# Editing a Minibinder Against an Octanoyltransferase

A loop tryptophan, directly after two arginines, marks the binding site examined here on the octanoyltransferase of Thermoanaerobacter sp. The binder was an 83-residue miniprotein.

Target sequence: MRKGEVLKLGIVPYMEGKEIQLKAFERVKKGETDGILILLQHPPVYTIGVSGGFDENILVPLAELKKKAELYKVERGGKITFHGPGQIVAYPIFNLAKWQKDVHLFVYKLEETIIKLLEEYGIKAGRKPKYTGVWVGDEKICAIGIAVRRWITWHGIAFNVNTDLSYFGLINACGITEFGVTSMQKLGINEDIEKVKEKMVDKFSEVFGIHFSEITLDRLAVIDNAKA

Starting binder: MEVKSEEGYILELLKKEVDENGILTIIFAYKDEDGEELEEIHVKFDTNEVDENNLSIDDSDDMEVAGNPEFEELANEAFKKLR

Predicted complex (target, then binder):
């Protein structure tokens, strides 16, 4: 079984979360570990990936959106999405060069992880052929968007446990109006988000074949400012 | 320029640039069989480390992707046409 590290955090501002990912990236790049799984939540924030735009994915005036949450253009695949309390964000910082240089397989395994997690709660979730993420019927419960640098992944998944889904009403995250969003809570499952995080680590371990040792932030490398 | 997979997915080259540091960025539109754009995919190469006339997706320095089916095969096919 592969060895990796897991870092569990609370609610972390988006830009701090980006800095934490970069520190984890440097630790993985140095070969100190082959992977770090970061689990956290963010305060309300909209992020726009490389496929998205401000005009086409936002359904309200920009000033109205910015009153409810922060807004950033970011370095991941995909279009616009929302993060906020009640949503587990998982950032797998994994060295695919040591495993298999196959991004499609990596994303497939991210989907499988969440599908297996939902099975434990009696929820039948699946995939849509054209659209990444994990779906219950025509509603997305987990969004996926990644970037890969030197074959080390960053960014990751956003899984709705008891997320305030009204924030999704201001955007078109999928680009298609007939698809919606859901959460464990909307599906009638009211579980402690910390217990869901624990099960998520177990499913990551199962699907990726990784034994995770828990670490704290002090184990991460200091980032040289000249590299930022 | 476009390439197609057997399943009908389409990868269209939108842009190719090299910056002042020698970083080549290639931007693709990934489309379904009906020509609907599903994803914009950015791939970067360090031309100081790779031959830009013999690109392979395995040699990429950076990618912003969503794990689209057959992307790697389509990208390699597109790179051959750039030679």
């Amino acid at each position: 079984m592969r060895k990796g590290e897991v870092l569990k955090l609370g609610i972390v501002p988006y830009m701090e979360g980006k800095e934490i990912q970069l520190k984890a990236f440097e630790r993985v790049k140095k070969g100190e570990t082959d992977g770090i799984l970061i689990l956290l939540q963010h305060p309300p924030v909209y992020t726009i990936g490389v496929s998205g735009g401000f005009d086409e994915n936002i359904l309200v005036p920009l000033a109205e959106l910015k009153k409810k949450a922060e807004l950033y253009k970011v370095e991941r695949g995909g279009k616009i999405t929302f993060h906020g309390p009640g949503q587990i964000v998982a950032y797998p910082i994994f060295n695919l060069a040591k495993w298999q240089k196959d991004v499609h397989l990596f994303v497939y395994k991210l989907e499988e992880t969440i599908i297996k997690l939902l099975e434990e709660y009696g929820i039948k979730a699946g995939r849509k052929p054209k659209y990444t993420g994990v779906w219950v019927g025509d509603e997305k419960i987990c969004a996926i968007g990644i970037a890969v640098r030197r074959w080390i992944t960053w960014h990751g998944i956003a899984f709705n446990v008891n997320t305030d889904l009204s924030y999704f009403g201001l955007i078109n995250a999928c680009g298609i109006t007939e698809f919606g969003v859901t959460s464990m809570q909307k599906l009638g499952i009211n579980e402690d988000i910390e217990k869901v995080k624990e099960k998520m680590v177990d499913k990551f371990s199962e699907v990726f074949g990784i034994h995770f040792s828990e670490i704290t932030l002090d184990r991460l490398a200091v980032i040289d400012n000249a590299k930022a | 320029m476009e390439v197609k997979s057997e399943e009908g997915y389409i990868l269209e080259l939108l842009k190719k640039e090299v910056d002042e540091n020698g970083i080549l960025t290639i931007i693709f539109a990934y489309k379904d069989e009906d020509g609907e754009e599903l994803e914009e995919i950015h791939v970067k190469f360090d031309t100081n480390e790779v031959d830009e006339n013999n690109l392979s997706i395995d040699d990429s320095d950076d990618m912003e992707v969503a794990g689209n089916p057959e992307f790697e095969e389509l990208a390699n096919e597109a790179f051959k046409k750039l030679r």

All structures and outcomes came from calculation, and none was measured in an experiment.

In the starting model, the binder's fifth strand paired with the target backbone at V148 and R150, beside that tryptophan, W151. Each variant was made from the running best and compared with it, and edits were carried forward only when the variant took its place.

## 1. Positions 61 and 68

Changing D to E at position 61 and N to F at position 68 was predicted to improve binding. Binder E61 kept the backbone hydrogen bond and salt bridge to target R150, and its longer side chain also lay against that arginine. In the following loop, N68 had only grazed target H104, whereas F68 rested against target K130 and T132. Either added contact could explain the gain, and this variant became the running best.

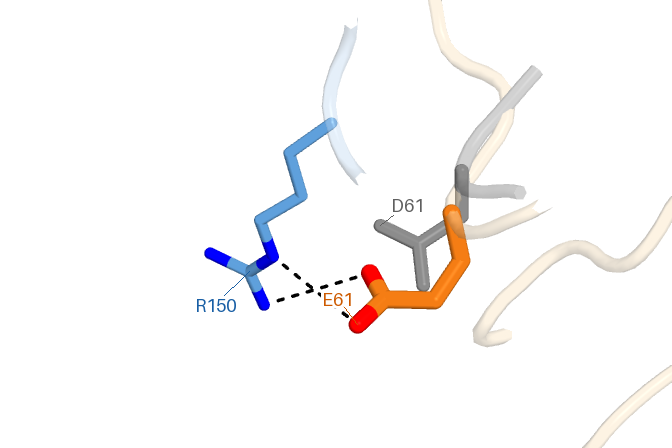
D to E at position 61 beside target R150, with the old side chain gray, the new one orange and target residues blue. Throughout, dashed lines are the polar contacts of just the one model drawn; the text counts only contacts that most of the models share.

## 2. Position 72

With E to Q at position 72, predicted affinity rose sharply. The binder's helical glutamate had sat near target D102, like charge against like. Glutamine kept the hydrogen bond to the backbone of target V103, added one to that of K101, and nestled against V103. Removing the charge while retaining a polar group probably relieved repulsion. The edit was carried forward.

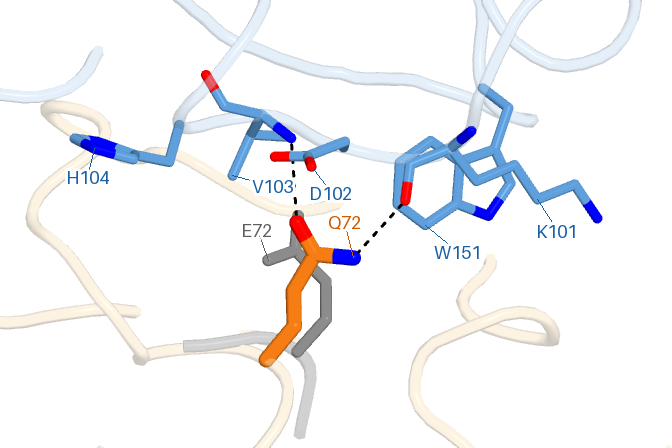
E to Q at position 72, with target K101, D102, V103, H104 and W151.

## 3. Positions 39, 49, 57 and 58

The calculation strongly disfavored E to P at position 39, E to Q at 49, I to V at 57 and D to E at 58. No reliable binding arrangement emerged. Of the original residues, only D58 had made substantial contact, with target K101 and W151. Proline may have disturbed the binder's fourth strand, but no edit was isolated.

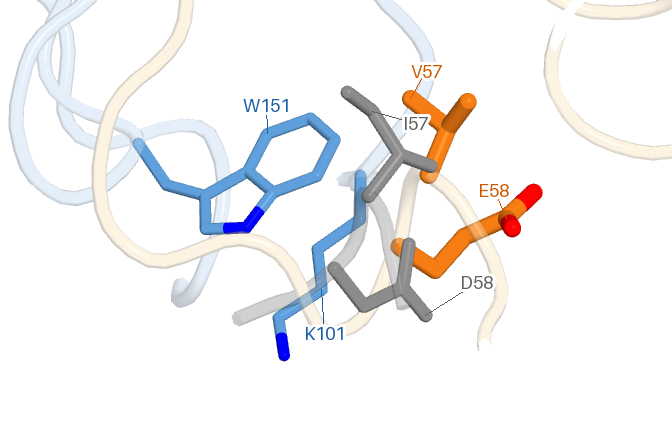
D to E at position 58 and I to V at 57, with target K101 and W151.

## 4. Positions 39, 41, 61 and 62

Predicted affinity fell steeply with E to S at position 39, I to F at 41, E to D at 61 and D to E at 62. Binder S39 hydrogen-bonded to target S51, and F41 found no steady partner. However, D61 no longer lay along target R150, and E62 lacked the salt bridge to target R149. Looser contact with both arginines plausibly contributed.

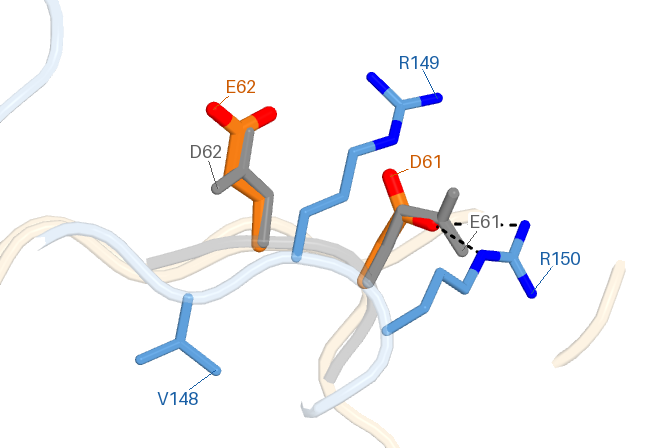
E to D at position 61 and D to E at 62, with target V148, R149 and R150.

## 5. Positions 39, 58, 62 and 64

Combining E to S at position 39, D to E at 58, D to E at 62 and E to L at 64 was predicted to diminish binding greatly. Binder L64 added contact with target A147, but E58 lost the backbone hydrogen bond to target K101. E62 approached the negative target E75 without forming a salt bridge to target R149, which may have left the repulsion uncompensated.

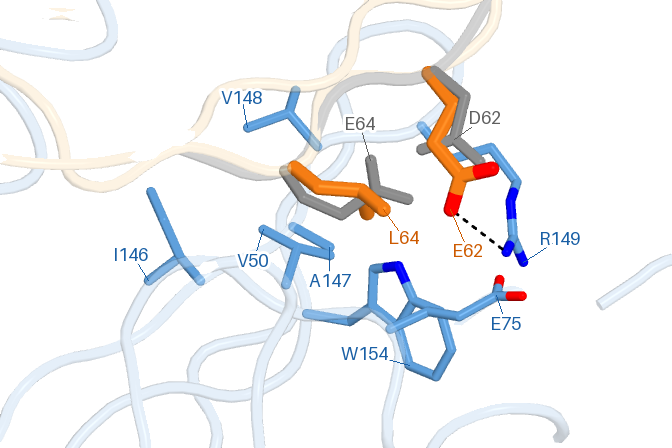
E to L at position 64 and D to E at 62, with target V50, E75, A147 and R149.

## 6. Positions 38, 40, 49 and 64

L to F at position 38, E to D at 40, E to M at 49 and E to K at 64 were heavily disfavored by the calculation, which could not place the binder dependably. Binder E64 had lain against target V50, E75 and R76. Lysine there might have been repelled by R76, though the cause remained unresolved.

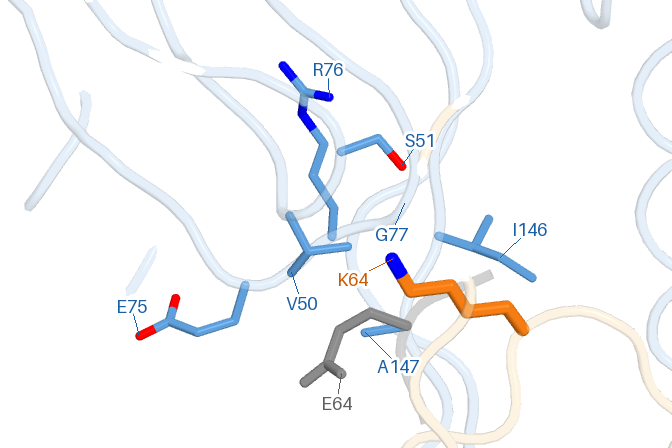
E to K at position 64, laid onto the earlier pose, with target V50, E75 and R76.

## 7. Position 42

H to Y at position 42 was predicted to impair binding severely. The histidine, on the binder's fourth strand, had brushed target V50, while the larger tyrosine leaned on target E75 and R76. Binder E64 lost contact with E75, and binder E40 lost its backbone hydrogen bond to target S51, suggesting that the ring displaced its neighbors in this model.

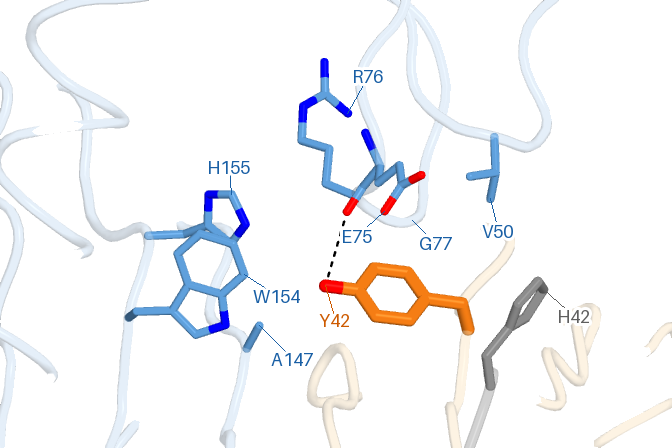
H to Y at position 42, with target V50, E75 and R76.

## 8. Positions 42 and 60

Pairing H to Y at position 42 with S to A at 60 left predicted affinity essentially unchanged, and the running best stayed. This time binder Y42 settled against target V50, so tyrosine could be accommodated. Binder loop position 60 hardly reached the target with either side chain, and its contacts did not explain why alanine offset the penalty.

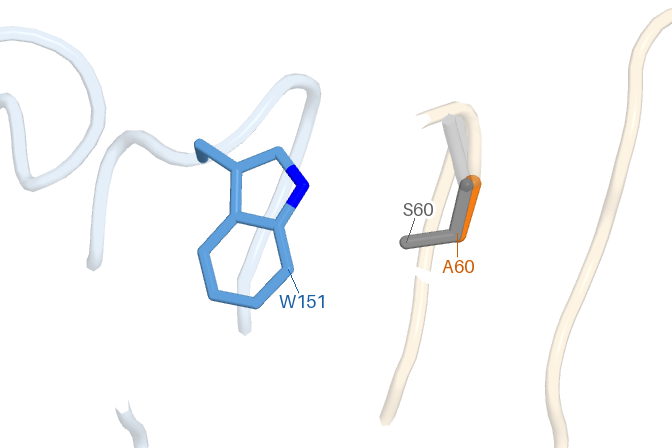
S to A at position 60, with target W151.

## 9. Positions 62, 63, 64 and 66

Predicted affinity increased with D to E at position 62, M to I at 63, E to I at 64 and A to D at 66. Binder E62 remained near target E75, but here it formed the salt bridge to target R149 and hydrogen-bonded to target W154. I63 preserved the strand pairing with target V148 and contact with W151. I64 covered target V50, E75 and R76 without bringing a negative charge beside E75, and D66 hydrogen-bonded to the backbone of target G78.

Elsewhere, binder K44 gained a salt bridge to target E75, while binder V65 lost its hold on target I146. Credit belonged to the combination, which became the running best.

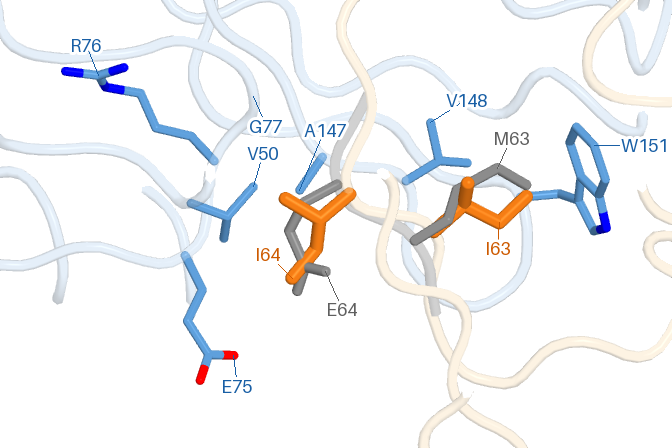
E to I at position 64 and M to I at 63, with target V50, E75, R76, V148 and W151.

## 10. Positions 67 and 69

G to N at position 67 with P to G at 69 brought a large fall in predicted affinity. Both original binder residues had engaged target H104, glycine through its backbone and proline through its ring. N67 instead lay against target T132, and G69 scarcely reached H104. The edits probably changed the loop's shape.

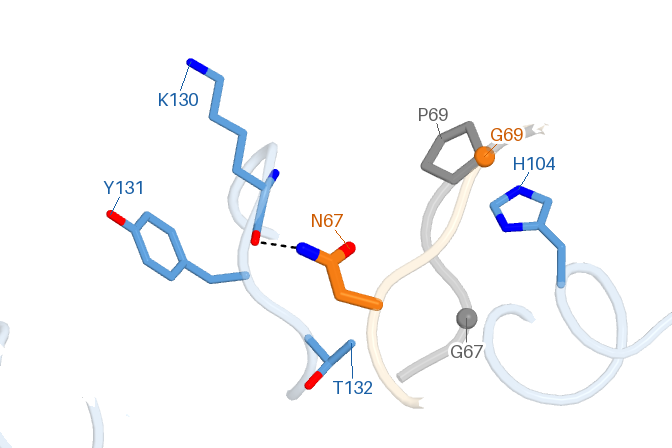
G to N at position 67 and P to G at 69, the old binder laid onto the new pose, with target H104 and T132.

## 11. Positions 63 and 72

I to A at position 63 and Q to N at 72 were predicted to impair binding greatly, leaving no trustworthy model of the complex. Both shortened a binder side chain. Alanine may have been too small to cover target W151, and asparagine too short to reach the backbone of target K101 and V103.

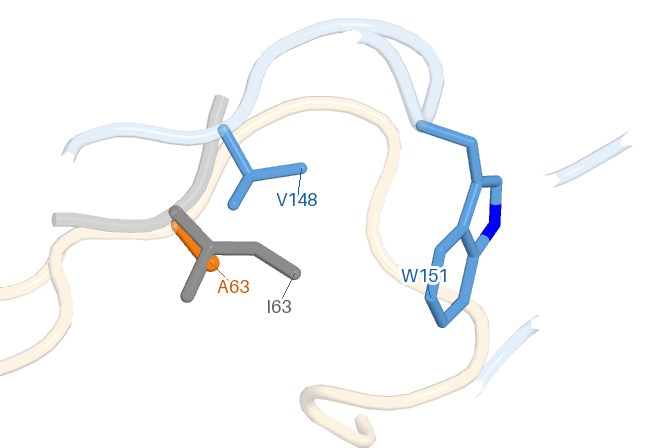
I to A at position 63, with target V148 and W151.

## 12. Positions 32, 62, 67 and 69

The calculation strongly disfavored D to Q at position 32, E to D at 62, G to F at 67 and P to S at 69. The binder's placement became uncertain. The edits removed a charge that had paired with target K130, shortened the partner of target R149 and W154, and altered the loop at target H104. Any of these could have mattered.

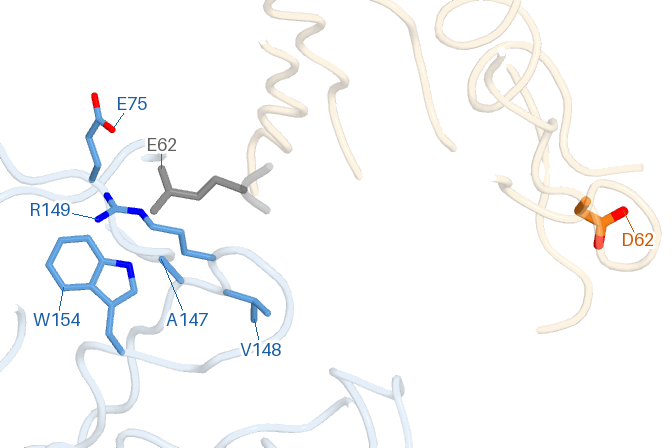
E to D at position 62, laid onto the earlier pose, with target E75, R149 and W154.

## 13. Position 33

E to P at position 33 made little difference to predicted affinity and was not kept. This binder loop residue went from skimming target K130 to having no lasting contact, consistent with a peripheral role.

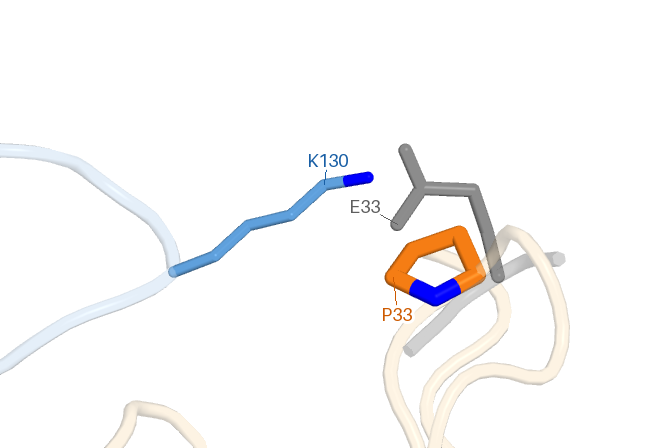
E to P at position 33, with target K130.

## 14. Position 49

Predicted affinity decreased sharply with E to W at position 49, and no convincing complex was modelled. In the running best, this binder loop glutamate formed a salt bridge with target R150. Tryptophan could not supply that charge, and its bulk may also have been hard to accommodate.

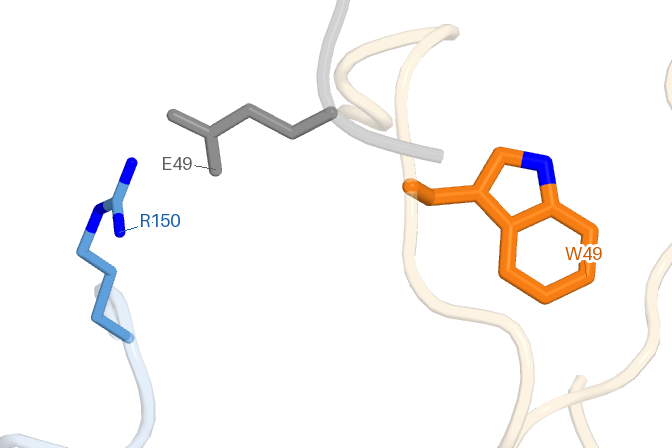
E to W at position 49, laid onto the earlier pose, with target R150.

## 15. Positions 49, 62, 67 and 68

Together, E to N at position 49, E to V at 62, G to N at 67 and F to L at 68 were predicted to diminish binding substantially. Binder N49 and V62 gave up the salt bridges to target R150 and R149. L68 left the target surface of K130, Y131 and T132 that phenylalanine had covered. The hydrogen bonds from N67 to target H104 and T132 apparently could not compensate.

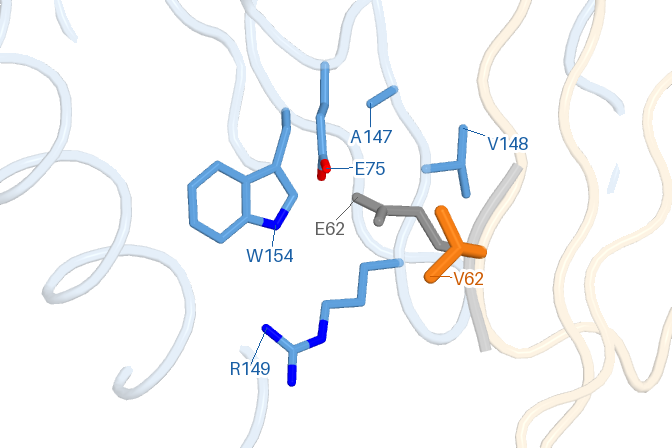
E to V at position 62, with target E75, R149 and W154.

## 16. Positions 42 and 67

With H to N at position 42 and G to L at 67, predicted affinity fell markedly. Binder N42 lost contact with target V50. L67 reached the hydrophobic target residues V103 and V107, but the backbone hydrogen bond to target H104 disappeared. So did the salt bridges of binder K44 and E49, suggesting a wider shift.

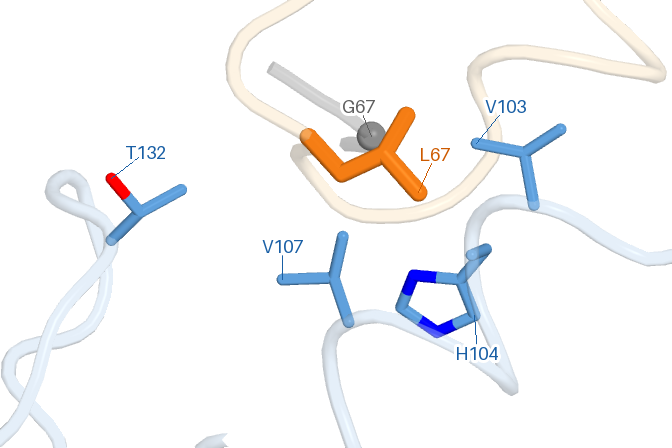
G to L at position 67, with target V103, H104 and V107.

## The best design and the target's preferences

Variant 9 was the overall best, with a confidently modelled interface and predicted binding far better than the start. It carried E61, E62, I63, I64, D66, F68 and Q72.

Final binder: MEVKSEEGYILELLKKEVDENGILTIIFAYKDEDGEELEEIHVKFDTNEVDENNLSIDDSEEIIVDGFPEFQELANEAFKKLR

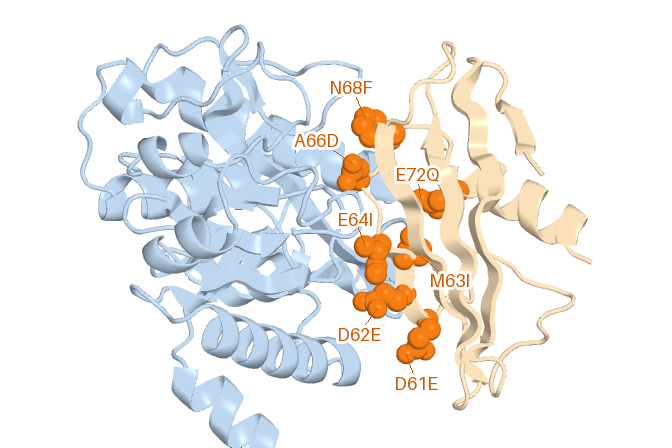
The final complex, with the target pale blue, the binder pale orange and side chains that differ from the start as orange spheres.

The predictions favored a binder strand paired with target V148 and R150, with acidic side chains at binder positions 49, 61 and 62 facing the target's arginines. They favored substantial hydrophobic residues at 63 and 64, against target W151 and V50, and phenylalanine at 68, against target K130 to T132. Apart from E49, support for these choices came from combined edits, and E62 helped form an improved design in only one setting.

The clearest single preference was neutral, polar glutamine at binder position 72, where the predictions argued against negative charge beside target D102. They also argued against tryptophan at 49, tyrosine alone at 42, and shortening 63 and 72 together. Every variant that replaced binder G67 was strongly disfavored, though always alongside other edits, so the predictions favored keeping G67 and P69 against target H104.